Shaping a nanobody against a STAS/SEC14 domain-containing protein

The starting design is a nanobody (VHH) that sits against a largely helical face of its target, a STAS/SEC14 domain-containing protein from Gammaproteobacteria. Every structure and binding effect described here is computed, not measured.

Target sequence: MEIHQISFAKISVLRKDLAEITVYNGADIDLNMVDEIHHYLSSIFSDSFSLLINKTNAYSTQLDALIQFGTLTAIDKIAIFAPNKLAKMSAEFSASIPSSTDLNIEVFTDRDEALAWLI

Starting nanobody: QVQLQESGGGLVQAGGSLRLSCAASAAISSFAILGWYRQAPGKERAAAAAAFSNGVIAAADSVKGRFTISRDNAKNTVYLQMNSLKPEDTAVYYCAAFRRRSDPGWYWGQGTQVTVSS

Folding the sequences together gives this model.
């Protein structure tokens, strides 16, 4: 399992077409941060790929960043793992923006269920 | 081939209101995102307000409660109602639309200047 750390997140490569992203606590994700993640993922995946967003930490995402993330055409599916009620409420709100761009996104409270859905 | 044309910009005093319009050459129901972006002098272009195909409406924190995005599908027109305008709202405002299918990508208008005087 390949692990890559950047200033605001850990990226773990789980499969040749799947990465897990864990944003560090307190981050406020902006456009440049989304570009950084996208550039890295594009460097390690040659085709479309899926994401597991691990929302165990509290972080925020700016409107521009949510919009840009939802417009990345290389992403096939996104599962958001939100293990508690606050994380789940936040994830469902954030997911409503990129899911409106026809990106396939689902929120899960169980990581194994999320991983099974990403097959 | 999709064309977006903004109108309704101009000079207004602080505290005033403007309504921007954006006419689209294609059915606006075909877009996943319809939005208004703005670029102030010396700044990068940023989203002000957006409407999404699932009915969600979002706005940047700096304009929440003051700006309202709406649409009229029959007229293929998107609107931005701008109330309680401040000098820091001075910018070129761009209509933008995103489509994931059928000629995918972003489509942009030419922009309309909004100037808010103190």
């Amino acid at each position: 399992m390949e692990i890559h750390q950047i200033s605001f997140a850990k990226i773990s490569v789980l499969r040749k077409d799947l990465a897990e992203i864990t944003v560090y606590n307190g981050a406020d994700i902006d456009l440049n941060m989304v570009d950084e993640i996208h550039h890295y993922l594009s460097s390690i995946f040659s085709d479309s790929f899926s994401l597991l967003i691990n929302k165990t930490n509290a972080y925020s995402t700016q409107l521009d960043a949510l919009i840009q993330f939802g417009t990345l055409t290389a992403i096939d599916k996104i599962a958001i793992f939100a293990p508690n009620k606050l994380a789940k409420m936040s994830a469902e709100f954030s997911a409503s923006i990129p899911s409106s761009t026809d990106l396939n996104i689902e929120v899960f409270t169980d990581r194994d269920e999320a991983l099974a859905w990403l097959i | 081939q999709v064309q977006l044309q903004e109108s309704g910009g101009g000079l207004v005093q602080a505290g005033g209101s403007l309504r921007l319009s954006c006419a689209a050459s294609a059915a606006i129901s075909s877009f996943a995102i319809l939005g208004w972006y703005r670029q102030a002098p010396g700044k990068e272009r940023a989203a002000a307000a957006a409407a999404f195909s699932n009915g969600v409406i979002a706005a940047a924190d700096s304009v929440k409660g003051r700006f309202t995005i709406s649409r009229d599908n029959a007229k293929n027109t998107v609107y931005l109602q701008m109330n309680s305008l401040k000098p820091e709202d001075t910018a070129v405002y761009y209509c933008a639309a995103f489509r994931r299918r059928s000629d995918p990508g972003w489509y942009w208008g030419q922009g309309t200047q909004v100037t808010v005087s103190s």

Numbering runs sequentially along each chain, without an antibody numbering scheme. The binder's CDR1 residues Ala32 and Ile33 rest against target Thr101. In CDR2, Phe52 lies against target Ile67, Ile97 and Ser100, while Ser53 and Asn54 hydrogen-bond to the target backbone. In CDR3, Phe98 and Trp106 cover target Thr71, and Arg100 bonds to target Gly70 and Thr101. Framework Ala47 meets target Leu63 and Asp64. Each step changes the binder and is compared with the baseline, the best design up to that point.

1. Binder Ile33, in CDR1, rests against target Thr101. Would I33Q disrupt binding? Prediction: Yes, binding is disrupted, and the variant has no reliable placement on the target. Glutamine trades a branched hydrocarbon for a flexible polar chain, which probably makes a poorer partner for the threonine's methyl group.

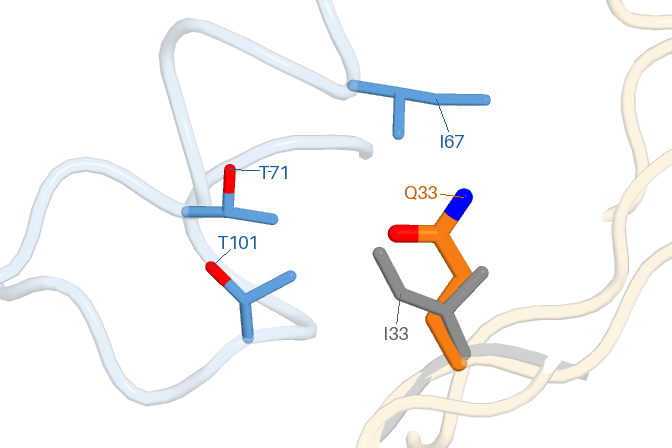
I33Q overlaid on the baseline pose near target Ile67, Thr71 and Thr101, with the old side chain gray, the new one orange and target residues blue. Throughout, dashed lines are the polar contacts of just the one model drawn; the description keeps to bonds found in a majority of the models.

2. Binder Asn54, in CDR2, hydrogen-bonds to the backbone of target Ser96 and touches Ser100. Is the N54A variant an improvement or a regression in binding? Prediction: A regression, with the docking left uncertain. Alanine's side chain cannot hydrogen-bond, so the starting arrangement may depend on that link to the target helix.

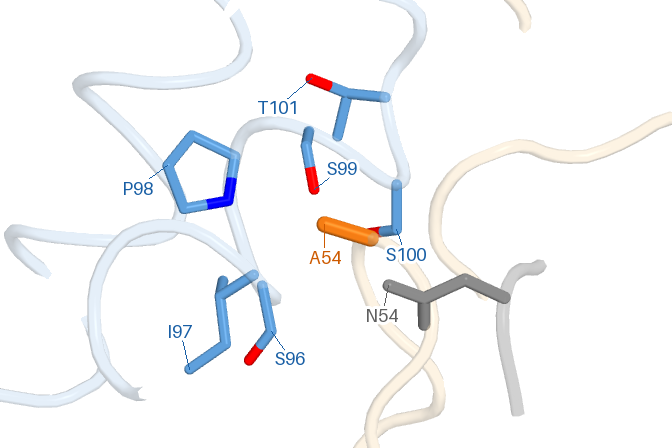
N54A overlaid on the baseline pose beside target Ser96 through Thr101.

3. Binder Phe98, in CDR3, covers target Thr71. Would F98Q hurt how the binder sticks? Prediction: Yes, it is expected to hurt, and no dependable complex emerges. The flat nonpolar ring likely shields the threonine in a way that a narrow amide cannot.

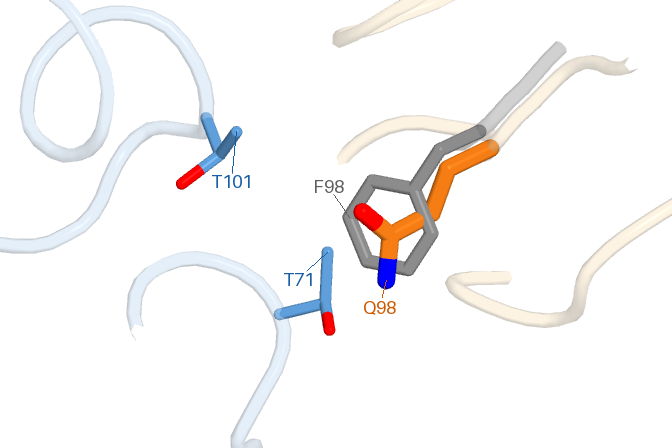
F98Q overlaid on the baseline pose near target Thr71 and Thr101.

4. Binder Phe52, in CDR2, lies against target Ile67, Ile97 and Ser100. Is there any binding benefit from F52I? Prediction: None. It is a liability, and the binder's position becomes unclear. Isoleucine is still hydrophobic, but it branches next to the backbone and may fit this space less well than the ring.

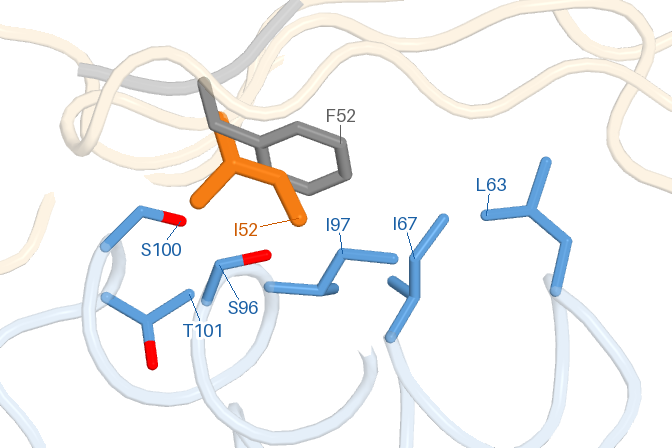
F52I overlaid on the baseline pose near target Ile67, Ile97 and Ser100.

5. F52G removes that same side chain from between target Ile67, Ile97 and Ser100. Is binding preserved, improved or reduced? Prediction: Improved, and this variant becomes the baseline. Gly52 only grazes target Ser96 and Ile97, but binder Ile33 and Ala50 now reach target Ile67, and binder Val56 reaches Ser96. Removing the bulk, which isoleucine does not do, seems to let the surrounding surface settle closer. A residue can touch the target and still keep its neighbors from doing so.

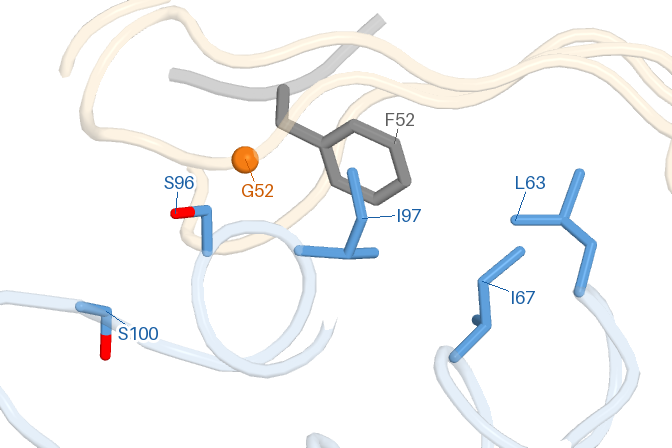
F52G with target Leu63, Ile67, Ser96, Ile97 and Ser100.

6. A51V/S53T/I57A alters three CDR2 residues. Binder Ala51 has no lasting target contact, Ser53 brushes target Ser99, Ser100 and Thr101, and Ile57 brushes Phe93 and Ile97. Is this variant the better binder? Prediction: Yes, predicted better, and all three changes carry forward. Val51 still stays clear of the target, Thr53 skims Ser99 and Ser100, and Ala57 keeps the faint contacts of its predecessor. These contacts do not explain the gain, and no single change can be credited.

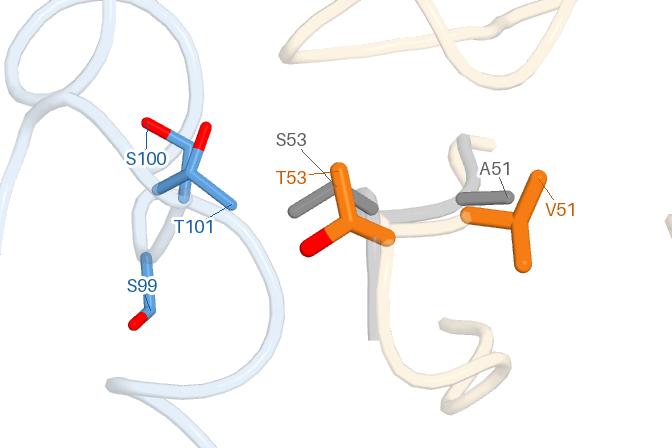
S53T and A51V near target Ser99, Ser100 and Thr101.

7. Binder Arg100, in CDR3, now hydrogen-bonds to the backbone of target Gly70, Leu72, Ile75 and Asp102, and leans on Thr73, Asp102 and Leu103. Would R100K disrupt binding? Prediction: Yes, binding is weakened. Lysine keeps the contacts with Thr73 and Asp102, including the backbone bond to the latter, but loses the rest. Positive charge alone appears insufficient: arginine's broad guanidinium group can bridge backbone carbonyls that lysine's compact tip does not span.

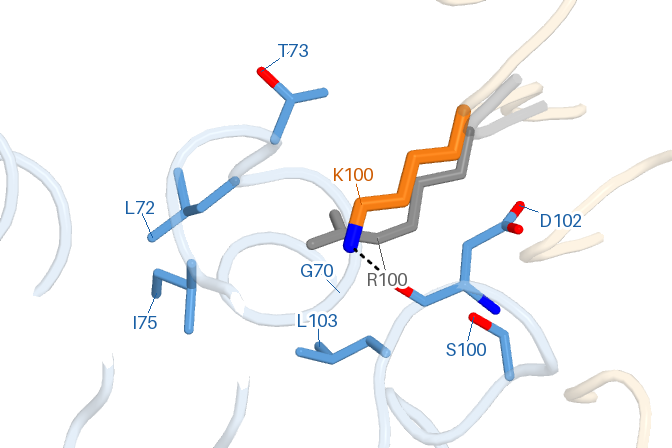
R100K among target Gly70, Leu72, Thr73, Ile75, Asp102 and Leu103.

8. Binder Phe98 still covers target Thr71. Does F98W make for an improvement or a regression in binding? Prediction: A regression. Tryptophan keeps Thr71 and adds Thr73, but binder Ile33 loses target Gly70, and binder Arg100 loses its bond to the Asp102 backbone. The larger ring probably nudges its neighbors out of place.

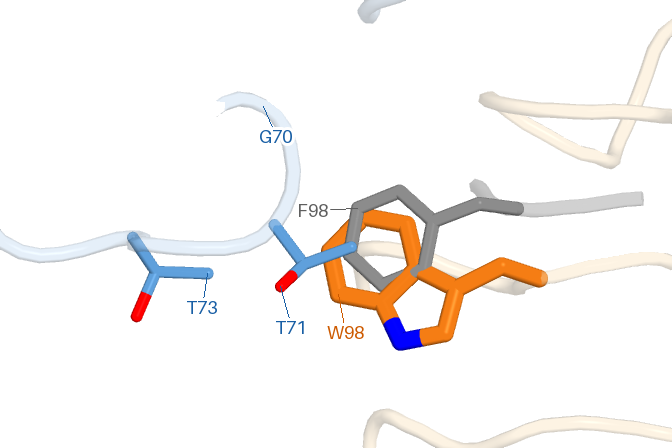
F98W with target Gly70, Thr71 and Thr73.

9. Binder Val56, in CDR2, sits against target Phe93 and Ser96. Would V56L hurt the binder's hold? Prediction: Yes, it is expected to hurt. Leucine keeps Ser96 but loses Phe93. Valine branches closer to the backbone, which apparently puts a methyl group where the target's ring can meet it.

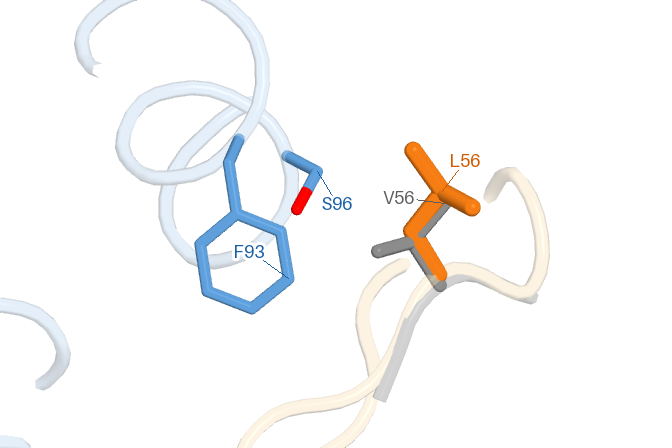
V56L beside target Phe93 and Ser96.

10. N54T/V56L pairs that leucine with a change at binder Asn54, which by now only brushes target Ser96; the baseline's Val56 touches Phe93 and Ser96. Does binding benefit? Prediction: No, the pair is a liability. Thr54 stays peripheral, and Leu56 again misses Phe93. Binder Thr53 gains a bond to the backbone of target Ser99, while Ile33 loses target Gly70. Step 9 suggests that the leucine could account for the decline, leaving the threonine's own effect unclear.

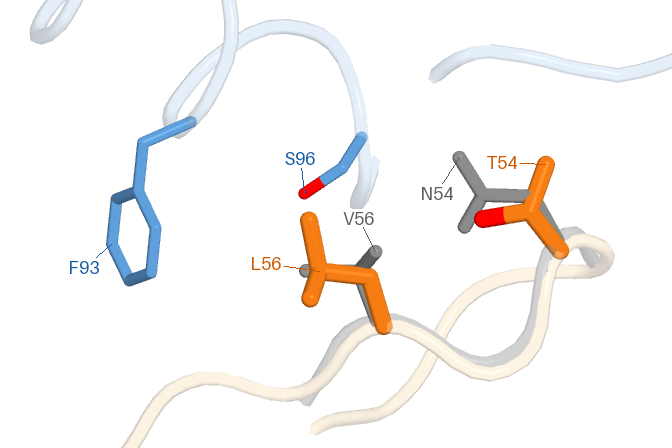
V56L and N54T near target Phe93 and Ser96.

11. R100D reverses the charge of binder Arg100, which bonds to the backbone of target Gly70, Leu72, Ile75 and Asp102. Is binding preserved, improved or reduced? Prediction: Greatly reduced, with no trustworthy bound arrangement. Aspartate cannot donate those bonds, and it likely brings an unwelcome negative charge toward the carbonyl oxygens and Asp102.

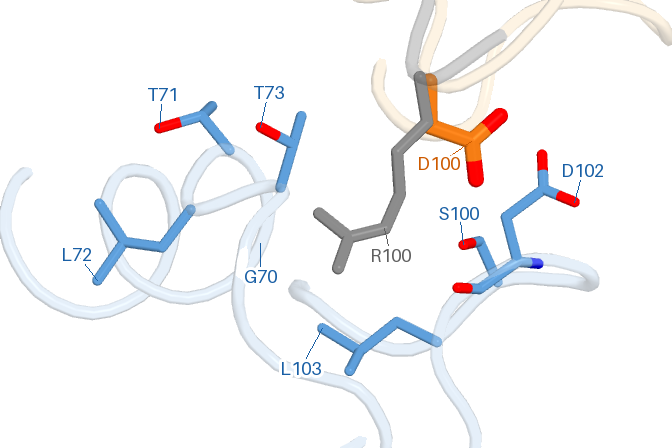
R100D overlaid on the baseline pose near target Gly70, Leu72, Asp102 and Leu103.

12. G52P/R100G/R101I replaces binder Gly52, which grazes target Ser96 and Ile97, the backbone-bonding Arg100, and its CDR3 neighbor Arg101, which forms a salt bridge with target Asp102. Is this the better binder? Prediction: No, predicted far worse, and it finds no convincing seat. Both arginines' polar contacts are forfeited while proline constrains CDR2. Any of these could contribute.

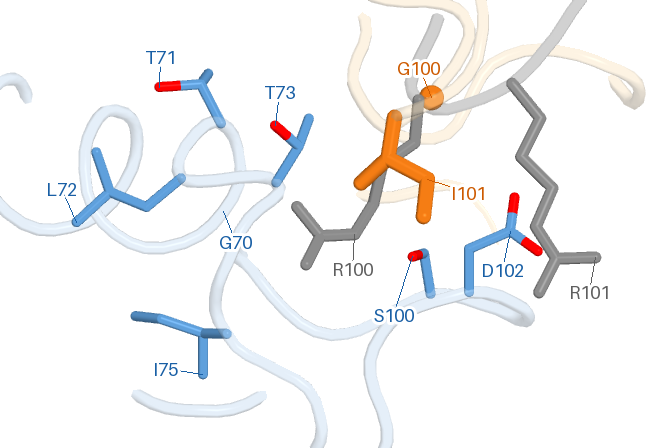
R100G and R101I overlaid on the baseline pose near target Gly70, Leu72, Ile75 and Asp102.

13. G52E/R100H changes binder Gly52, close to target Ser96 and Ile97, and Arg100, bonded to the target backbone at Gly70, Leu72, Ile75 and Asp102. Would it disrupt binding? Prediction: Yes, severely, and the complex is poorly defined. Glutamate puts bulk and charge beside a nonpolar patch, and histidine lacks arginine's reach. Both are plausible causes, though their effects cannot be separated.

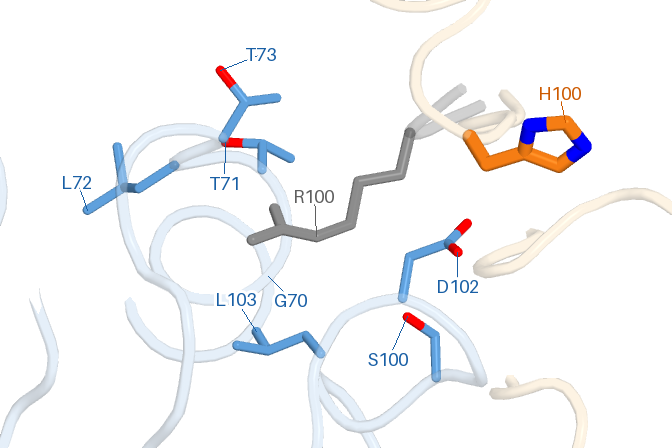
R100H overlaid on the baseline pose near target Gly70, Leu72, Asp102 and Leu103.

14. A58I/R100N changes binder Ala58, which touches target Phe93 and Ile97 from the end of CDR2, together with the same backbone-bonding Arg100. For binding, is this an improvement or a regression? Prediction: An improvement, and the pair enters the baseline. Ile58 spans target Leu63, Phe93, Ser94 and Ile97, while Asn100 has no lasting contact. Binder Arg101 leaves target Asp102 and bonds to the backbone of Leu72 and Ile75, much as Arg100 did. CDR1 shifts too: Ala32 and Ile33 meet target Thr101, and Ile33 trades Ile67 and Gly70 for Ile97. Fuller hydrophobic packing and the handover between arginines may both help, but neither change is tested alone.

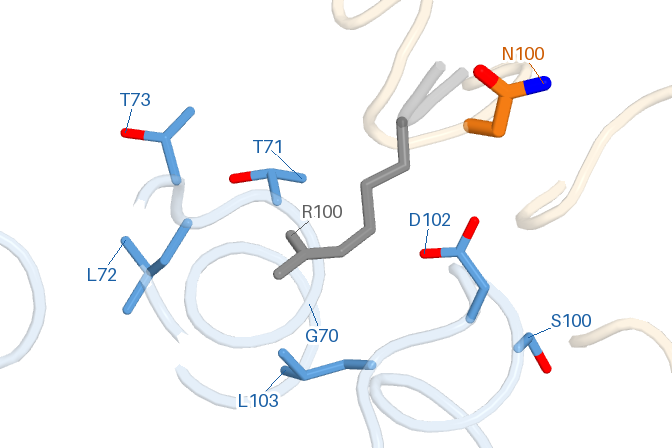
R100N near target Gly70, Thr71, Leu72, Thr73, Asp102 and Leu103.

15. A32Y/N54V/F98Y touches every CDR. Binder Ala32 rests against target Ser100 and Thr101, Asn54 skims Ser96 and Ser100, and Phe98 covers Thr71 and Thr101. Would this hurt binding? Prediction: Yes, it should hurt badly, and the binder cannot be placed with confidence. The tyrosines may crowd the space around Thr101, and valine removes a polar group, but no one change can be blamed.

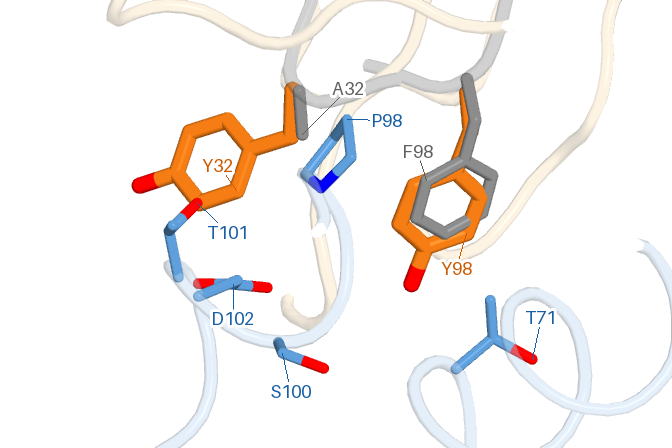
A32Y and F98Y near target Thr71, Ser100, Thr101 and Asp102.

16. A50W/V56H/R101Q replaces binder Ala50, in CDR2 against target Leu63 and Ile67, and Val56, against Phe93 and Ser96. It also replaces Arg101, which lies along target Gly70, Thr71, Thr101 and Leu103 while bonding to Leu72 and Ile75. Any binding benefit? Prediction: None. It is a major liability, leaving no credible docking. Tryptophan may overfill a close contact, histidine may fit Phe93 poorly, and glutamine is shorter than arginine and uncharged. The share of each is unknown.

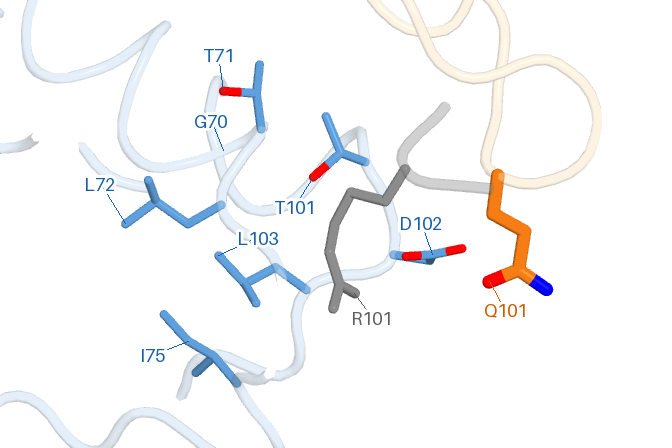
R101Q overlaid on the baseline pose near target Gly70, Leu72, Ile75, Thr101 and Leu103.

17. T53S/R101Y changes binder Thr53, which now touches target Ser100 and hydrogen-bonds to it through both backbone and side chain, and Arg101, bonded to the backbone of target Leu72 and Ile75. Is binding preserved, improved or reduced? Prediction: Sharply reduced, with the orientation unresolved. Serine keeps the hydroxyl, whereas tyrosine cannot reproduce arginine's bonding. That makes R101Y the likelier cause, though it is not isolated.

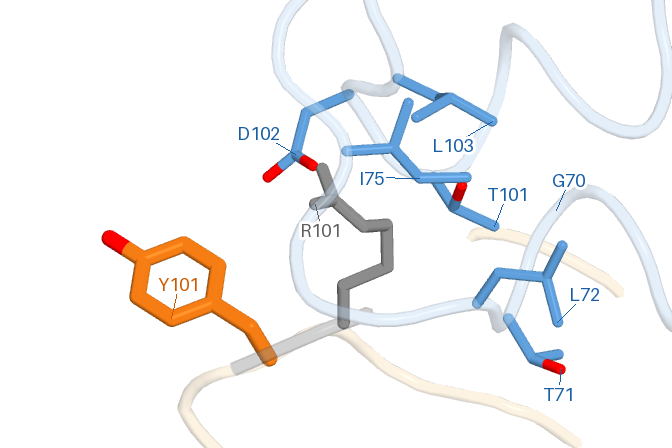
R101Y overlaid on the baseline pose near target Gly70, Leu72, Ile75, Thr101 and Leu103.

18. G52D/R101N changes binder Gly52, now in light contact with target Ile97 and Ser100, and again Arg101, with its bonds to target Leu72 and Ile75. Is this variant the better binder? Prediction: No, predicted far worse, without a well-defined complex. Asparagine is probably too short to reach those carbonyls, and aspartate adds charge in a seemingly tight spot. Either or both could be responsible.

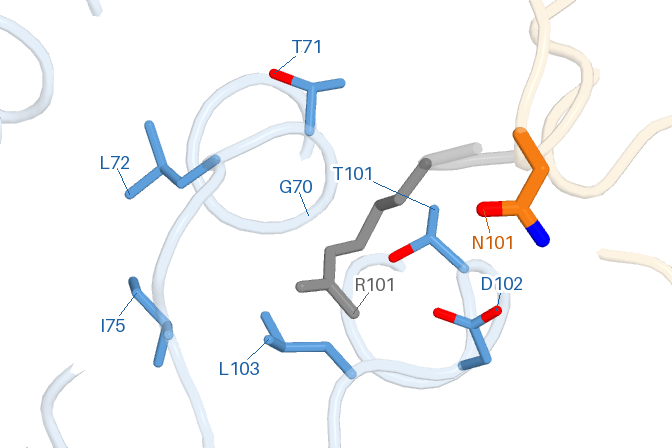
R101N overlaid on the baseline pose near target Gly70, Leu72, Ile75, Thr101 and Leu103.

19. G52N alone adds a small, neutral side chain where binder Gly52 brushes target Ile97 and Ser100. Would it disrupt binding? Prediction: Yes, binding is weakened. Asn52 bonds to the backbone of target Ser96 and touches Ser100, but binder Thr53 loses its contact and hydrogen bonds with Ser100. As with the earlier residues at this position, a side chain seems to get in the way of its neighbors.

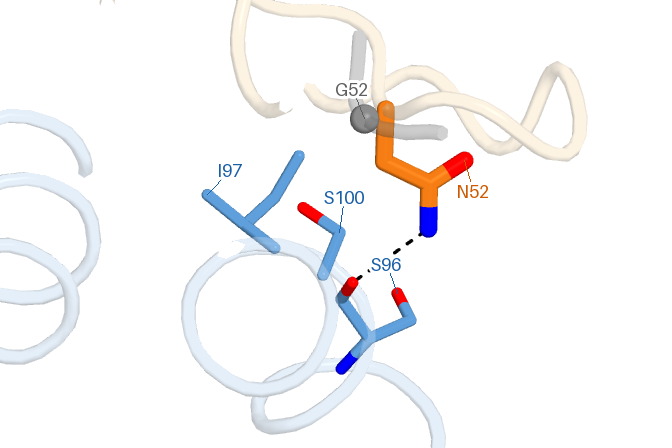
G52N with target Ser96, Ile97 and Ser100.

The best design overall comes from step 14 and carries A51V/F52G/S53T/I57A/A58I/R100N. It is predicted to bind far better than the start, with a confidently modelled interface.

Final nanobody: QVQLQESGGGLVQAGGSLRLSCAASAAISSFAILGWYRQAPGKERAAAAAVGTNGVAIAADSVKGRFTISRDNAKNTVYLQMNSLKPEDTAVYYCAAFRNRSDPGWYWGQGTQVTVSS

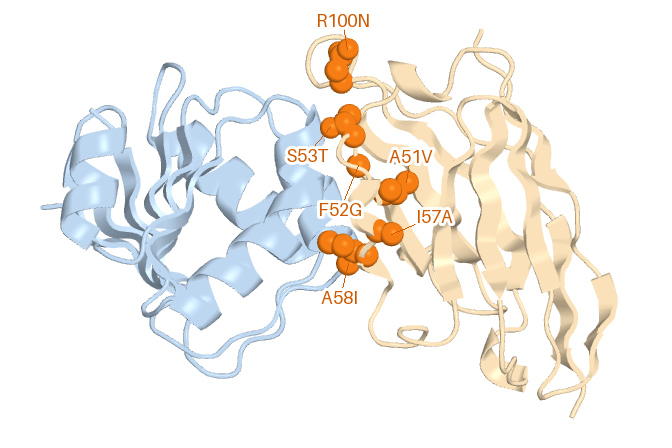
The whole final complex, with the target pale blue, the binder pale orange and the side chains that differ from the start as orange spheres.

What does this target want from a binder? The predictions favor close-fitting nonpolar side chains over its helical patch of Leu63, Ile67, Phe93 and Ile97. On the binder, that means small Ala47 and Ala50, compact Val56, and isoleucine at 33 and 58, with glycine at 52 leaving them room. Binder Phe98 and Trp106 cover target Thr71, and Ala32 fits against Ser100 and Thr101.

They also favor well-placed hydrogen bonds: binder Thr53 to target Ser100, the Ala47 backbone to target Asp64, and a CDR3 arginine to the backbone of target Leu72 and Ile75. That arginine is at 101 in the final design and at 100 in earlier baselines.

The predictions disfavor a side chain at binder position 52, glutamine at 33, leucine at 56, and glutamine or tryptophan at 98. They also disfavor lysine or aspartate in place of the backbone-bonding arginine, and alanine at 54 while that residue bonds to the target. Large rings at 32 and 50 are suspect, though tested only in combination. A new contact is favored only when it does not cost the neighbors better ones.